# Mutations in an antibody Fv modelled against a Rhodococcus helix-two turn-helix protein

The target is an integration host factor-like helix-two turn-helix domain-containing protein from Rhodococcus, possibly represented here by a single domain.

Target sequence: MPDLSAEQRADARRVALEARTVRARALTEISAGRWTVPRLLAAAQAERALARTKVEAVLRALPGVGPVGSRVLLARAGIAENRRVGALTERQRRSLTEITEYPIRWRSDRIG

Starting Fv sequence: VH: QVQLLQSGAELVRPGASVTLSCKASGYTFTSYAIHWVKQTPVRGLDWIGAFLTFFGLTASNQKVKGRAILTADKSSSTAYMELRSLTSEDSAVYYCTRSDFGEGLDVWGTGTTVTVSS VL: DVLMTQTPLSLPVSLGGQASISCRSSQSLLGSDGNNYLEWYLQKPGQSPKLLIYKASNRASGVPDRFSGSGSGTDFTLKISRVETEDLGVYYCFQNLQIPLTFGGGTKLEIK

Predicted complex (target, then binder):
Amino acid sequence: MPDLSAEQRADARRVALEARTVRARALTEISAGRWTVPRLLAAAQAERALARTKVEAVLRALPGVGPVGSRVLLARAGIAENRRVGALTERQRRSLTEITEYPIRWRSDRIG
Amino acid sequence: QVQLLQSGAELVRPGASVTLSCKASGYTFTSYAIHWVKQTPVRGLDWIGAFLTFFGLTASNQKVKGRAILTADKSSSTAYMELRSLTSEDSAVYYCTRSDFGEGLDVWGTGTTVTVSS
Amino acid sequence: DVLMTQTPLSLPVSLGGQASISCRSSQSLLGSDGNNYLEWYLQKPGQSPKLLIYKASNRASGVPDRFSGSGSGTDFTLKISRVETEDLGVYYCFQNLQIPLTFGGGTKLEIK
Repeated sequence: MPDLSAEQRADARRVALEARTVRARALTEISAGRWTVPRLLAAAQAERALARTKVEAVLRALPGVGPVGSRVLLARAGIAENRRVGALTERQRRSLTEITEYPIRWRSDRIG
Repeated sequence: QVQLLQSGAELVRPGASVTLSCKASGYTFTSYAIHWVKQTPVRGLDWIGAFLTFFGLTASNQKVKGRAILTADKSSSTAYMELRSLTSEDSAVYYCTRSDFGEGLDVWGTGTTVTVSS
Repeated sequence: DVLMTQTPLSLPVSLGGQASISCRSSQSLLGSDGNNYLEWYLQKPGQSPKLLIYKASNRASGVPDRFSGSGSGTDFTLKISRVETEDLGVYYCFQNLQIPLTFGGGTKLEIK
């Protein structure tokens, strides 16, 4: 295997940094409420950095989720823990959309 | 002031049910999960489960499956835990607490003592 | 279930002295994001537990810097320098990675 040139190594580092930056910005947009999960899923169709993002990481960016919450949401949607956004089936995409945009109505008991 | 206000002490008989409440104030209720934790002198702290307030979903300890029912009411910012089929082993102090994104269980209620006695 | 083992069960110290508490988990607490999901709590007599440390080493808001957490994977340590009367109580470690979430058995810090 020929060694990469200094220019080739610099280009690879630049591409990797760009990918990390795209992913970090999208997750920040989710955390701030400026992006929805479906918007990120749609953007991932044209953006490899987002397609390679773990679904767990997207869900953990949502308010109040954390490690426990992300596992509950993944199980509800039928998604494996290590699944990446780009590997989601159409059914899983619809399930995530439903879960994140149309929360299940809480049971409202007349306890108090 | 961020607070979790818990309902008062309960004295109940074996086989009965009890519902404990946890009213949140001073923050956006749906931004933090609510957890329930049991404490006894012998076993210390035991996690019961969590209610994901934004999603209306729960996770719970299998040891209490079917006996501990977690619910909440968004309009009153109140979380509830119903304990069914009580035994003396359910006598404990029960805390509610909220989870912060990446900062753990950062606010705790003052606890509700449940005493199950014949 | 992840078993959390604390040692010692009781730790007598002199005021102004140092305390070290160990917590060992039966499974790694290293998450896929590179964080260790291990927390420390202090319960003073007659009070609710209070968060001291999250993600193994980060102090919660308002916690003095004489409290420090360290460790990774399965082995974690809480150190308290210059112990004060306000530090007396029971310390619990807690894992926030695997359902069910689990606490250690506690370590009682008391004055010699």

The site centres on a loop, Leu62 to Gly66, and the helix that follows, which carries Pro67, Val68, Arg71, Val72 and Arg76. It is flanked by Glu56 and Arg60 in the preceding helix and by Trp106 in a loop near the C-terminus. Numbering is sequential along each chain, and antibody residues are marked heavy-chain or light-chain. All structures and effects on binding are computed estimates, and none has been tested experimentally.

1. The first design has isoleucine in place of heavy-chain Thr53, whose backbone hydrogen-bonds to target Trp106, and leucine in place of heavy-chain Phe101, which rests on target Pro63. Predicted affinity is essentially unchanged, and the starting design stays. The isoleucine keeps the backbone bond and packs against Trp106, but heavy-chain Phe29 loses that tryptophan and the leucine only grazes the target. Gains and losses may cancel.

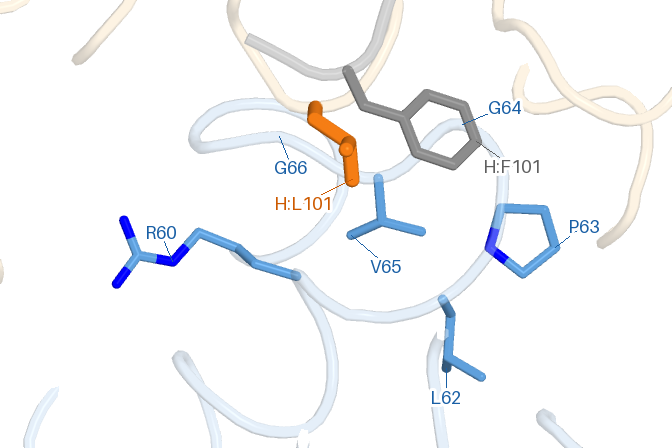
Leucine in place of heavy-chain Phe101 near target Arg60 and Leu62 to Gly66, with the old side chain gray, the new one orange and target residues blue. In every panel, a dashed line is a polar contact in that particular model; a bond that most other predictions lack is treated as absent in the text.

2. Tyrosine goes in place of light-chain Asp33, which forms a salt bridge with target Arg60, and tryptophan in place of light-chain Tyr37, which hydrogen-bonds to Arg60 and lies against target Pro67. The design ranks far worse and has no reliable modelled pose. Disturbing both partners of the arginine is a likely cause, though the mutations cannot be judged separately here.

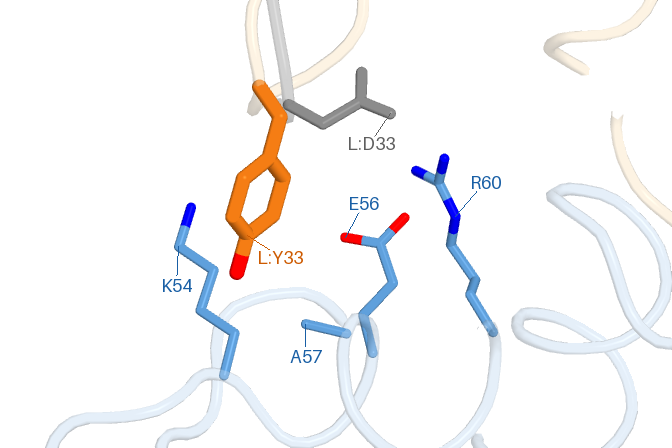
Tyrosine in place of light-chain Asp33, overlaid on the earlier pose near target Glu56 and Arg60.

3. Heavy-chain Leu57, in CDR-H2, packs against target Val72 and Ile104. With proline in its place, predicted affinity is lower and the binding geometry is uncertain. Proline restricts the backbone and lacks an amide hydrogen, so it may distort the loop.

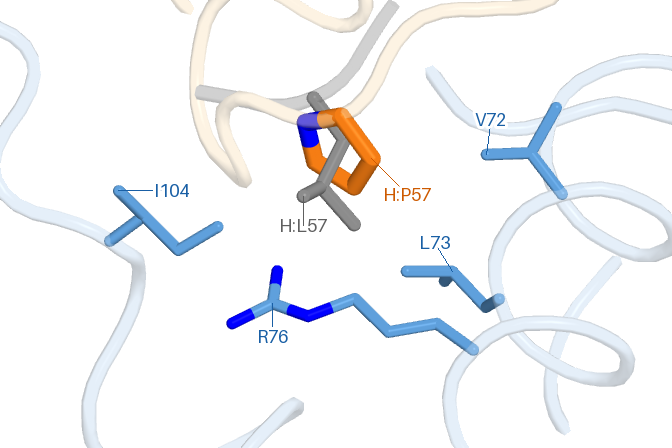
Proline in place of heavy-chain Leu57, with target Val72, Leu73, Arg76 and Ile104.

4. Threonine is tried in place of light-chain Ser32, which hydrogen-bonds to target Glu56. The mutation is predicted to be harmless but brings no gain, and is not kept. Threonine merely brushes target Lys54, Glu56 and Arg60, which suggests that the serine's bond contributes little.

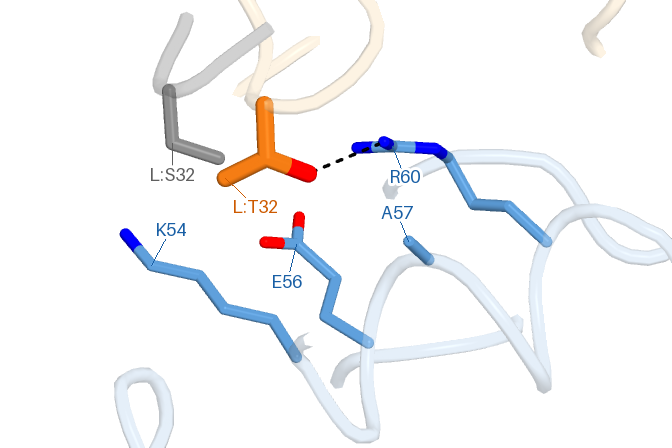
Threonine in place of light-chain Ser32, near target Lys54, Glu56 and Arg60.

5. Proline in place of heavy-chain Leu57, beside target Val72 and Ile104, now accompanies alanine in place of heavy-chain Phe29, which touches target Trp106. Predicted affinity falls sharply, and no dependable pose emerges. The drop exceeds that for proline alone, so alanine probably adds a cost. Since design 1 tolerates losing the Phe29 contact, the ring may matter more as a support for CDR-H1.

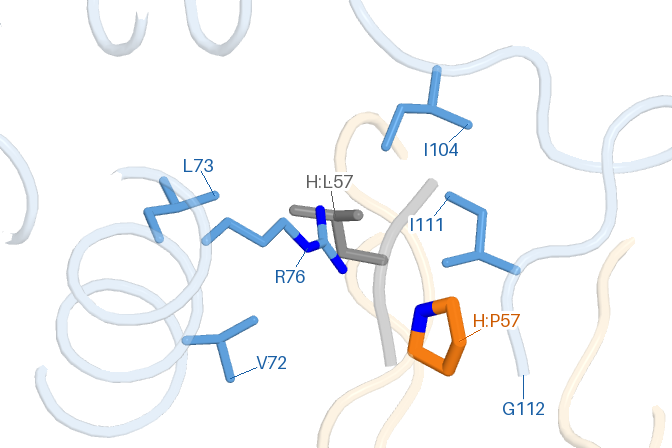
Proline in place of heavy-chain Leu57, with target Val72, Leu73, Arg76 and Ile104.

6. Lysine in place of heavy-chain Leu57 is the sole mutation, again at the contact with target Val72 and Ile104. It is expected to reduce affinity greatly, and the complex cannot be modelled with confidence. A positive charge plausibly suits neither these nonpolar residues nor nearby target Arg76.

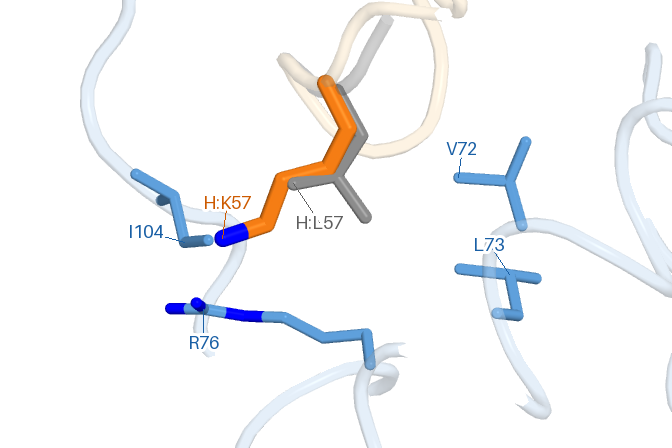
Lysine in place of heavy-chain Leu57, overlaid on the earlier pose beside target Val72, Arg76 and Ile104.

7. This design puts arginine in place of heavy-chain Thr53, the backbone partner of target Trp106, and glutamine in place of heavy-chain Leu57, which meets target Val72 and Ile104. Predicted affinity is much lower, with no trustworthy pose. Adding positive charge against an arginine-rich surface may be unfavourable, but either mutation could be responsible.

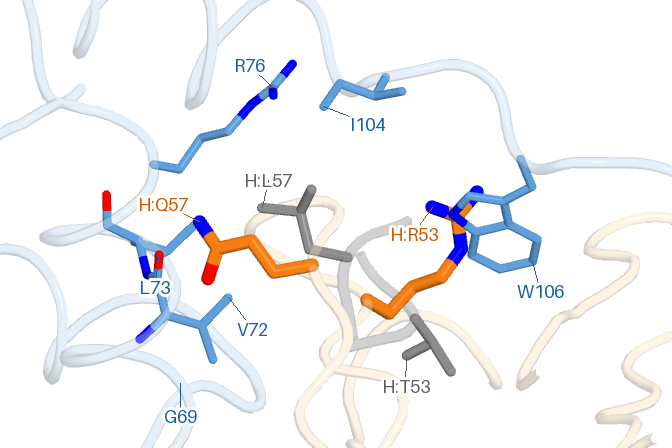
Glutamine in place of heavy-chain Leu57 and arginine in place of heavy-chain Thr53, overlaid on the earlier pose near target Val72, Arg76 and Trp106.

8. Glycine in place of heavy-chain Phe101 removes the CDR-H3 ring that rests on target Pro63. Predicted affinity rises, and this becomes the best design so far. The glycine makes only light contact with target Gly64 to Pro67, while light-chain Leu97 gains packing against Pro67. Removing the side chain may let the antibody settle closer to this glycine-rich stretch.

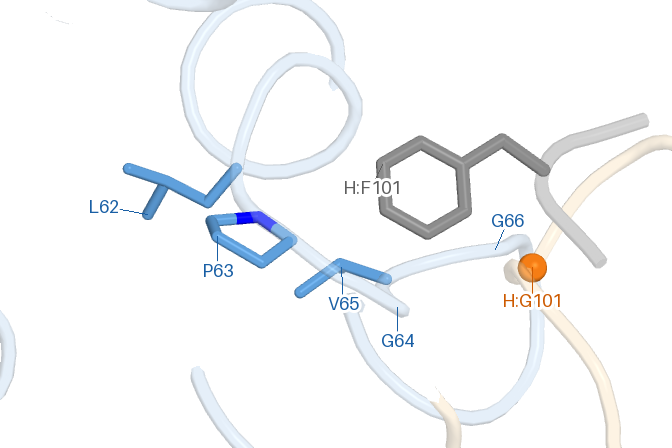
Glycine in place of heavy-chain Phe101, beside target Leu62 to Gly66.

9. Leucine is introduced in place of heavy-chain Ser99, which grazes target Gly64, and valine in place of light-chain Leu97, which packs on target Pro67 and hydrogen-bonds through its backbone to target Arg71. The pair is predicted to be harmful. Valine keeps the backbone bond but loses Pro67, and the new leucine finds no stable contact. Light-chain Gln98 also loses its bond to Arg71, and heavy-chain Lys74 approaches the like charge of target Arg105. Any of these changes could contribute.

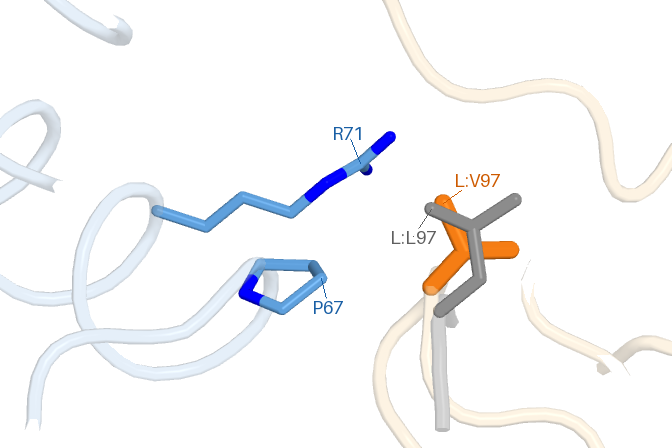
Valine in place of light-chain Leu97, with target Pro67 and Arg71.

10. Phenylalanine goes in place of heavy-chain Leu57, which now lies against target Val72 and Arg76, and alanine in place of heavy-chain Ser99, at the edge of target Gly64. The design ranks about level with design 8, which is retained. The ring packs against target Leu73, Arg76 and Ile99, so there appears to be room for it. Alanine makes no lasting contact, and light-chain Leu97 loses target Pro67, perhaps offsetting any gain.

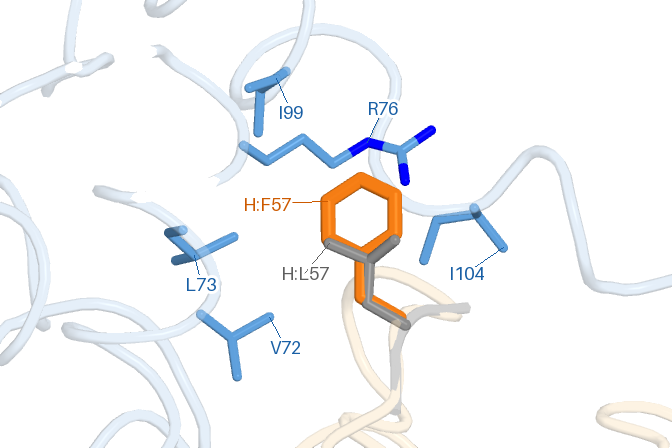
Phenylalanine in place of heavy-chain Leu57, among target Val72, Leu73, Arg76 and Ile99.

11. Tyrosine in place of heavy-chain Leu52, which contacts target Gly69 and Val72, is combined with asparagine in place of heavy-chain Leu57, which contacts target Val72 and Arg76. Predicted affinity is higher, making this the best design so far. Tyrosine lies against Gly69, and asparagine both packs against and hydrogen-bonds to Arg76. Heavy-chain Phe54 takes over target Leu62 from heavy-chain Phe55. Light-chain Ser32 replaces light-chain Tyr37 in bonding to target Arg60, and light-chain Gln98 releases target Arg71. A neutral amide should suit an arginine, and a flat ring an exposed glycine, but neither mutation can be credited alone.

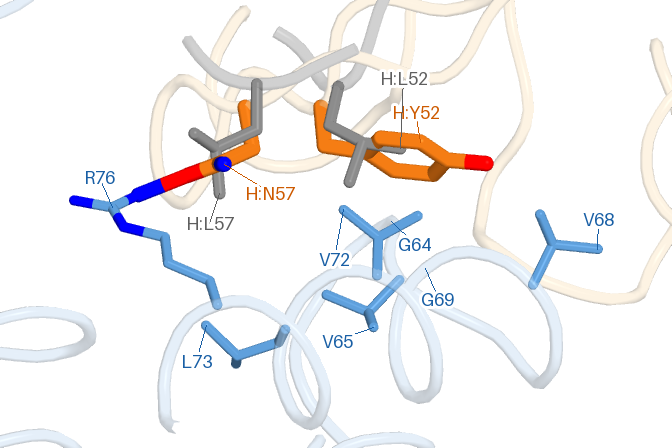
Asparagine in place of heavy-chain Leu57 and tyrosine in place of heavy-chain Leu52, facing target Gly69, Val72 and Arg76.

12. Tryptophan is tried in place of light-chain Ile99, a CDR-L3 residue packed against target Val68. The design ranks far worse. Tryptophan still meets Val68, but the interface shifts: heavy-chain Ser31 loses its backbone bond to target Gly64, heavy-chain Ala33 packs there instead, and light-chain Tyr37 regains target Arg60. These exchanges do not clearly explain the drop, although the large ring may fit poorly among its present neighbours.

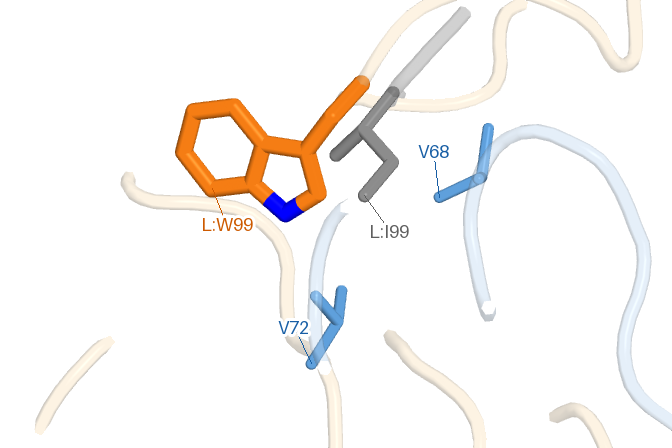
Tryptophan in place of light-chain Ile99, with target Val68 and Val72.

13. Here tryptophan stands in place of heavy-chain Thr30, which skims target Pro63 and Trp106, and tyrosine in place of light-chain Asn96, which skims target Pro67 and Val68. Together they are predicted to be very harmful, and the pose is unresolved. Either bulky ring might crowd the interface or reshape its own loop.

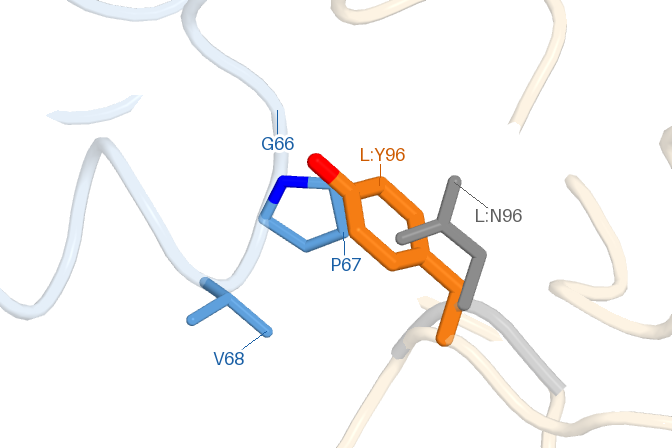
Tyrosine in place of light-chain Asn96, near target Gly66, Pro67 and Val68.

14. Tryptophan in place of light-chain Ile99, which packs on target Val68, is paired with serine in place of light-chain Leu101, which only brushes that valine. The combination is expected to enhance affinity and replaces design 11 as the best design so far. Tryptophan now spans target Val68 and Val72, while serine stays at the margin. Heavy-chain Ala33 and Tyr52 pack against target Gly64, although the heavy-chain Ser31 bond is again lost. Only the serine distinguishes this design from design 12, so shrinking the neighbour probably gives the ring room to settle. Serine without the tryptophan is untested.

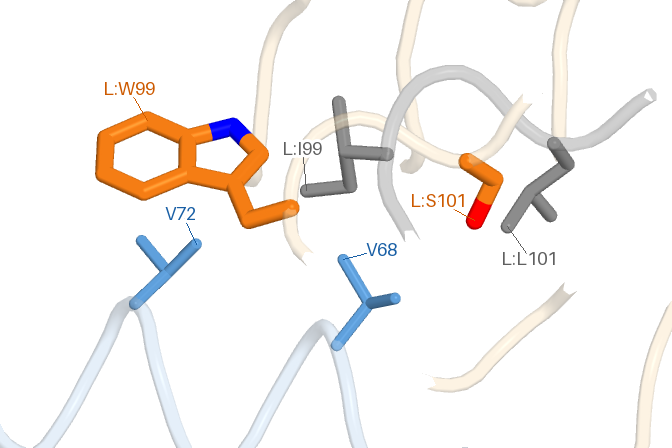
Tryptophan in place of light-chain Ile99 and serine in place of light-chain Leu101, with target Val68 and Val72.

15. Leucine goes in place of heavy-chain Phe51, which packs against target Trp106, and tyrosine in place of heavy-chain Gly101, which lightly touches target Arg60 and Gly64 to Pro67. Predicted affinity falls steeply, and no convincing pose is found. Restoring a ring where glycine was favoured may obstruct the target loop, but weaker packing on Trp106 could also be responsible.

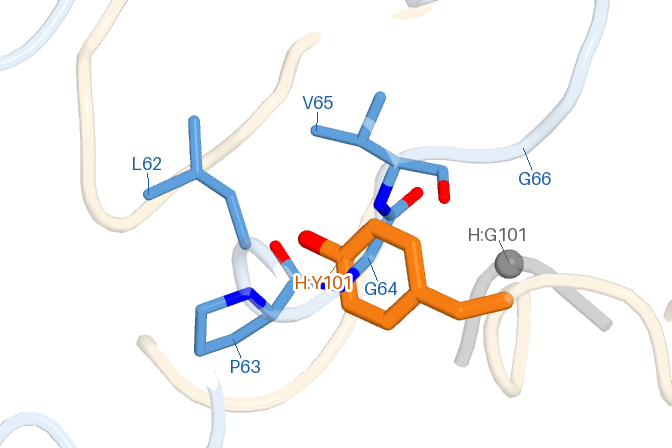
Tyrosine in place of heavy-chain Gly101, overlaid on the earlier pose beside target Leu62 to Gly66.

16. Serine in place of light-chain Asp33 removes the carboxylate that pairs with target Arg60. Predicted affinity is far lower, and the model offers no reliable pose. Since both small serine here and large tyrosine in design 2 accompany steep losses, the negative charge is probably what matters.

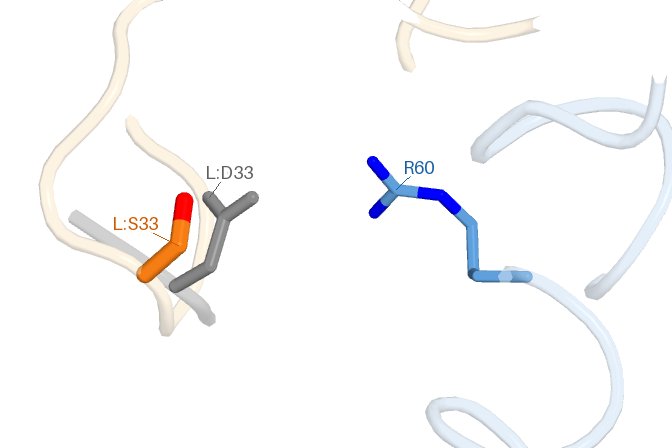
Serine in place of light-chain Asp33, overlaid on the earlier pose beside target Arg60.

The best design overall is design 14, which ranks far better than the start and has a confidently modelled interface. It carries heavy-chain Tyr52, Asn57 and Gly101, with light-chain Trp99 and Ser101.

Final Fv sequence: VH: QVQLLQSGAELVRPGASVTLSCKASGYTFTSYAIHWVKQTPVRGLDWIGAFYTFFGNTASNQKVKGRAILTADKSSSTAYMELRSLTSEDSAVYYCTRSDGGEGLDVWGTGTTVTVSS VL: DVLMTQTPLSLPVSLGGQASISCRSSQSLLGSDGNNYLEWYLQKPGQSPKLLIYKASNRASGVPDRFSGSGSGTDFTLKISRVETEDLGVYYCFQNLQWPSTFGGGTKLEIK

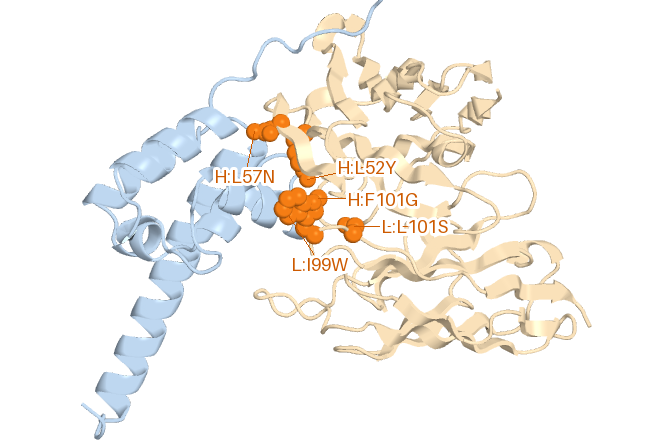
The whole final complex, with the target pale blue, the antibody pale orange and side chains that differ from the start shown as orange spheres.

Against this target, the predictions favour a negative charge opposite Arg60, supplied by light-chain Asp33 and supported by a hydrogen bond from light-chain Tyr37. Along the target's Gly64 to Pro67 stretch, they favour glycine at heavy-chain position 101, with light-chain Leu97 covering Pro67. Target Val68 and Val72 suit tryptophan at light-chain position 99, provided the neighbour at 101 is small, as serine is.

In CDR-H2, the favoured pairing is heavy-chain Tyr52, over target Gly64, Val65 and Gly69, with heavy-chain Asn57, which hydrogen-bonds to target Arg76 and the backbone of target Ile99. Aromatic residues complete the modelled interface, although their individual contributions are not isolated: heavy-chain Phe54 and Phe55 cover the nonpolar surface around target Leu62, and heavy-chain Phe51 meets target Trp106.

The predictions argue against neutralising light-chain Asp33, putting proline or a positive charge at heavy-chain position 57, or introducing light-chain Trp99 while Leu101 remains beside it. Large rings close to the target's Pro63 to Pro67 backbone also warrant caution in CDR-H3.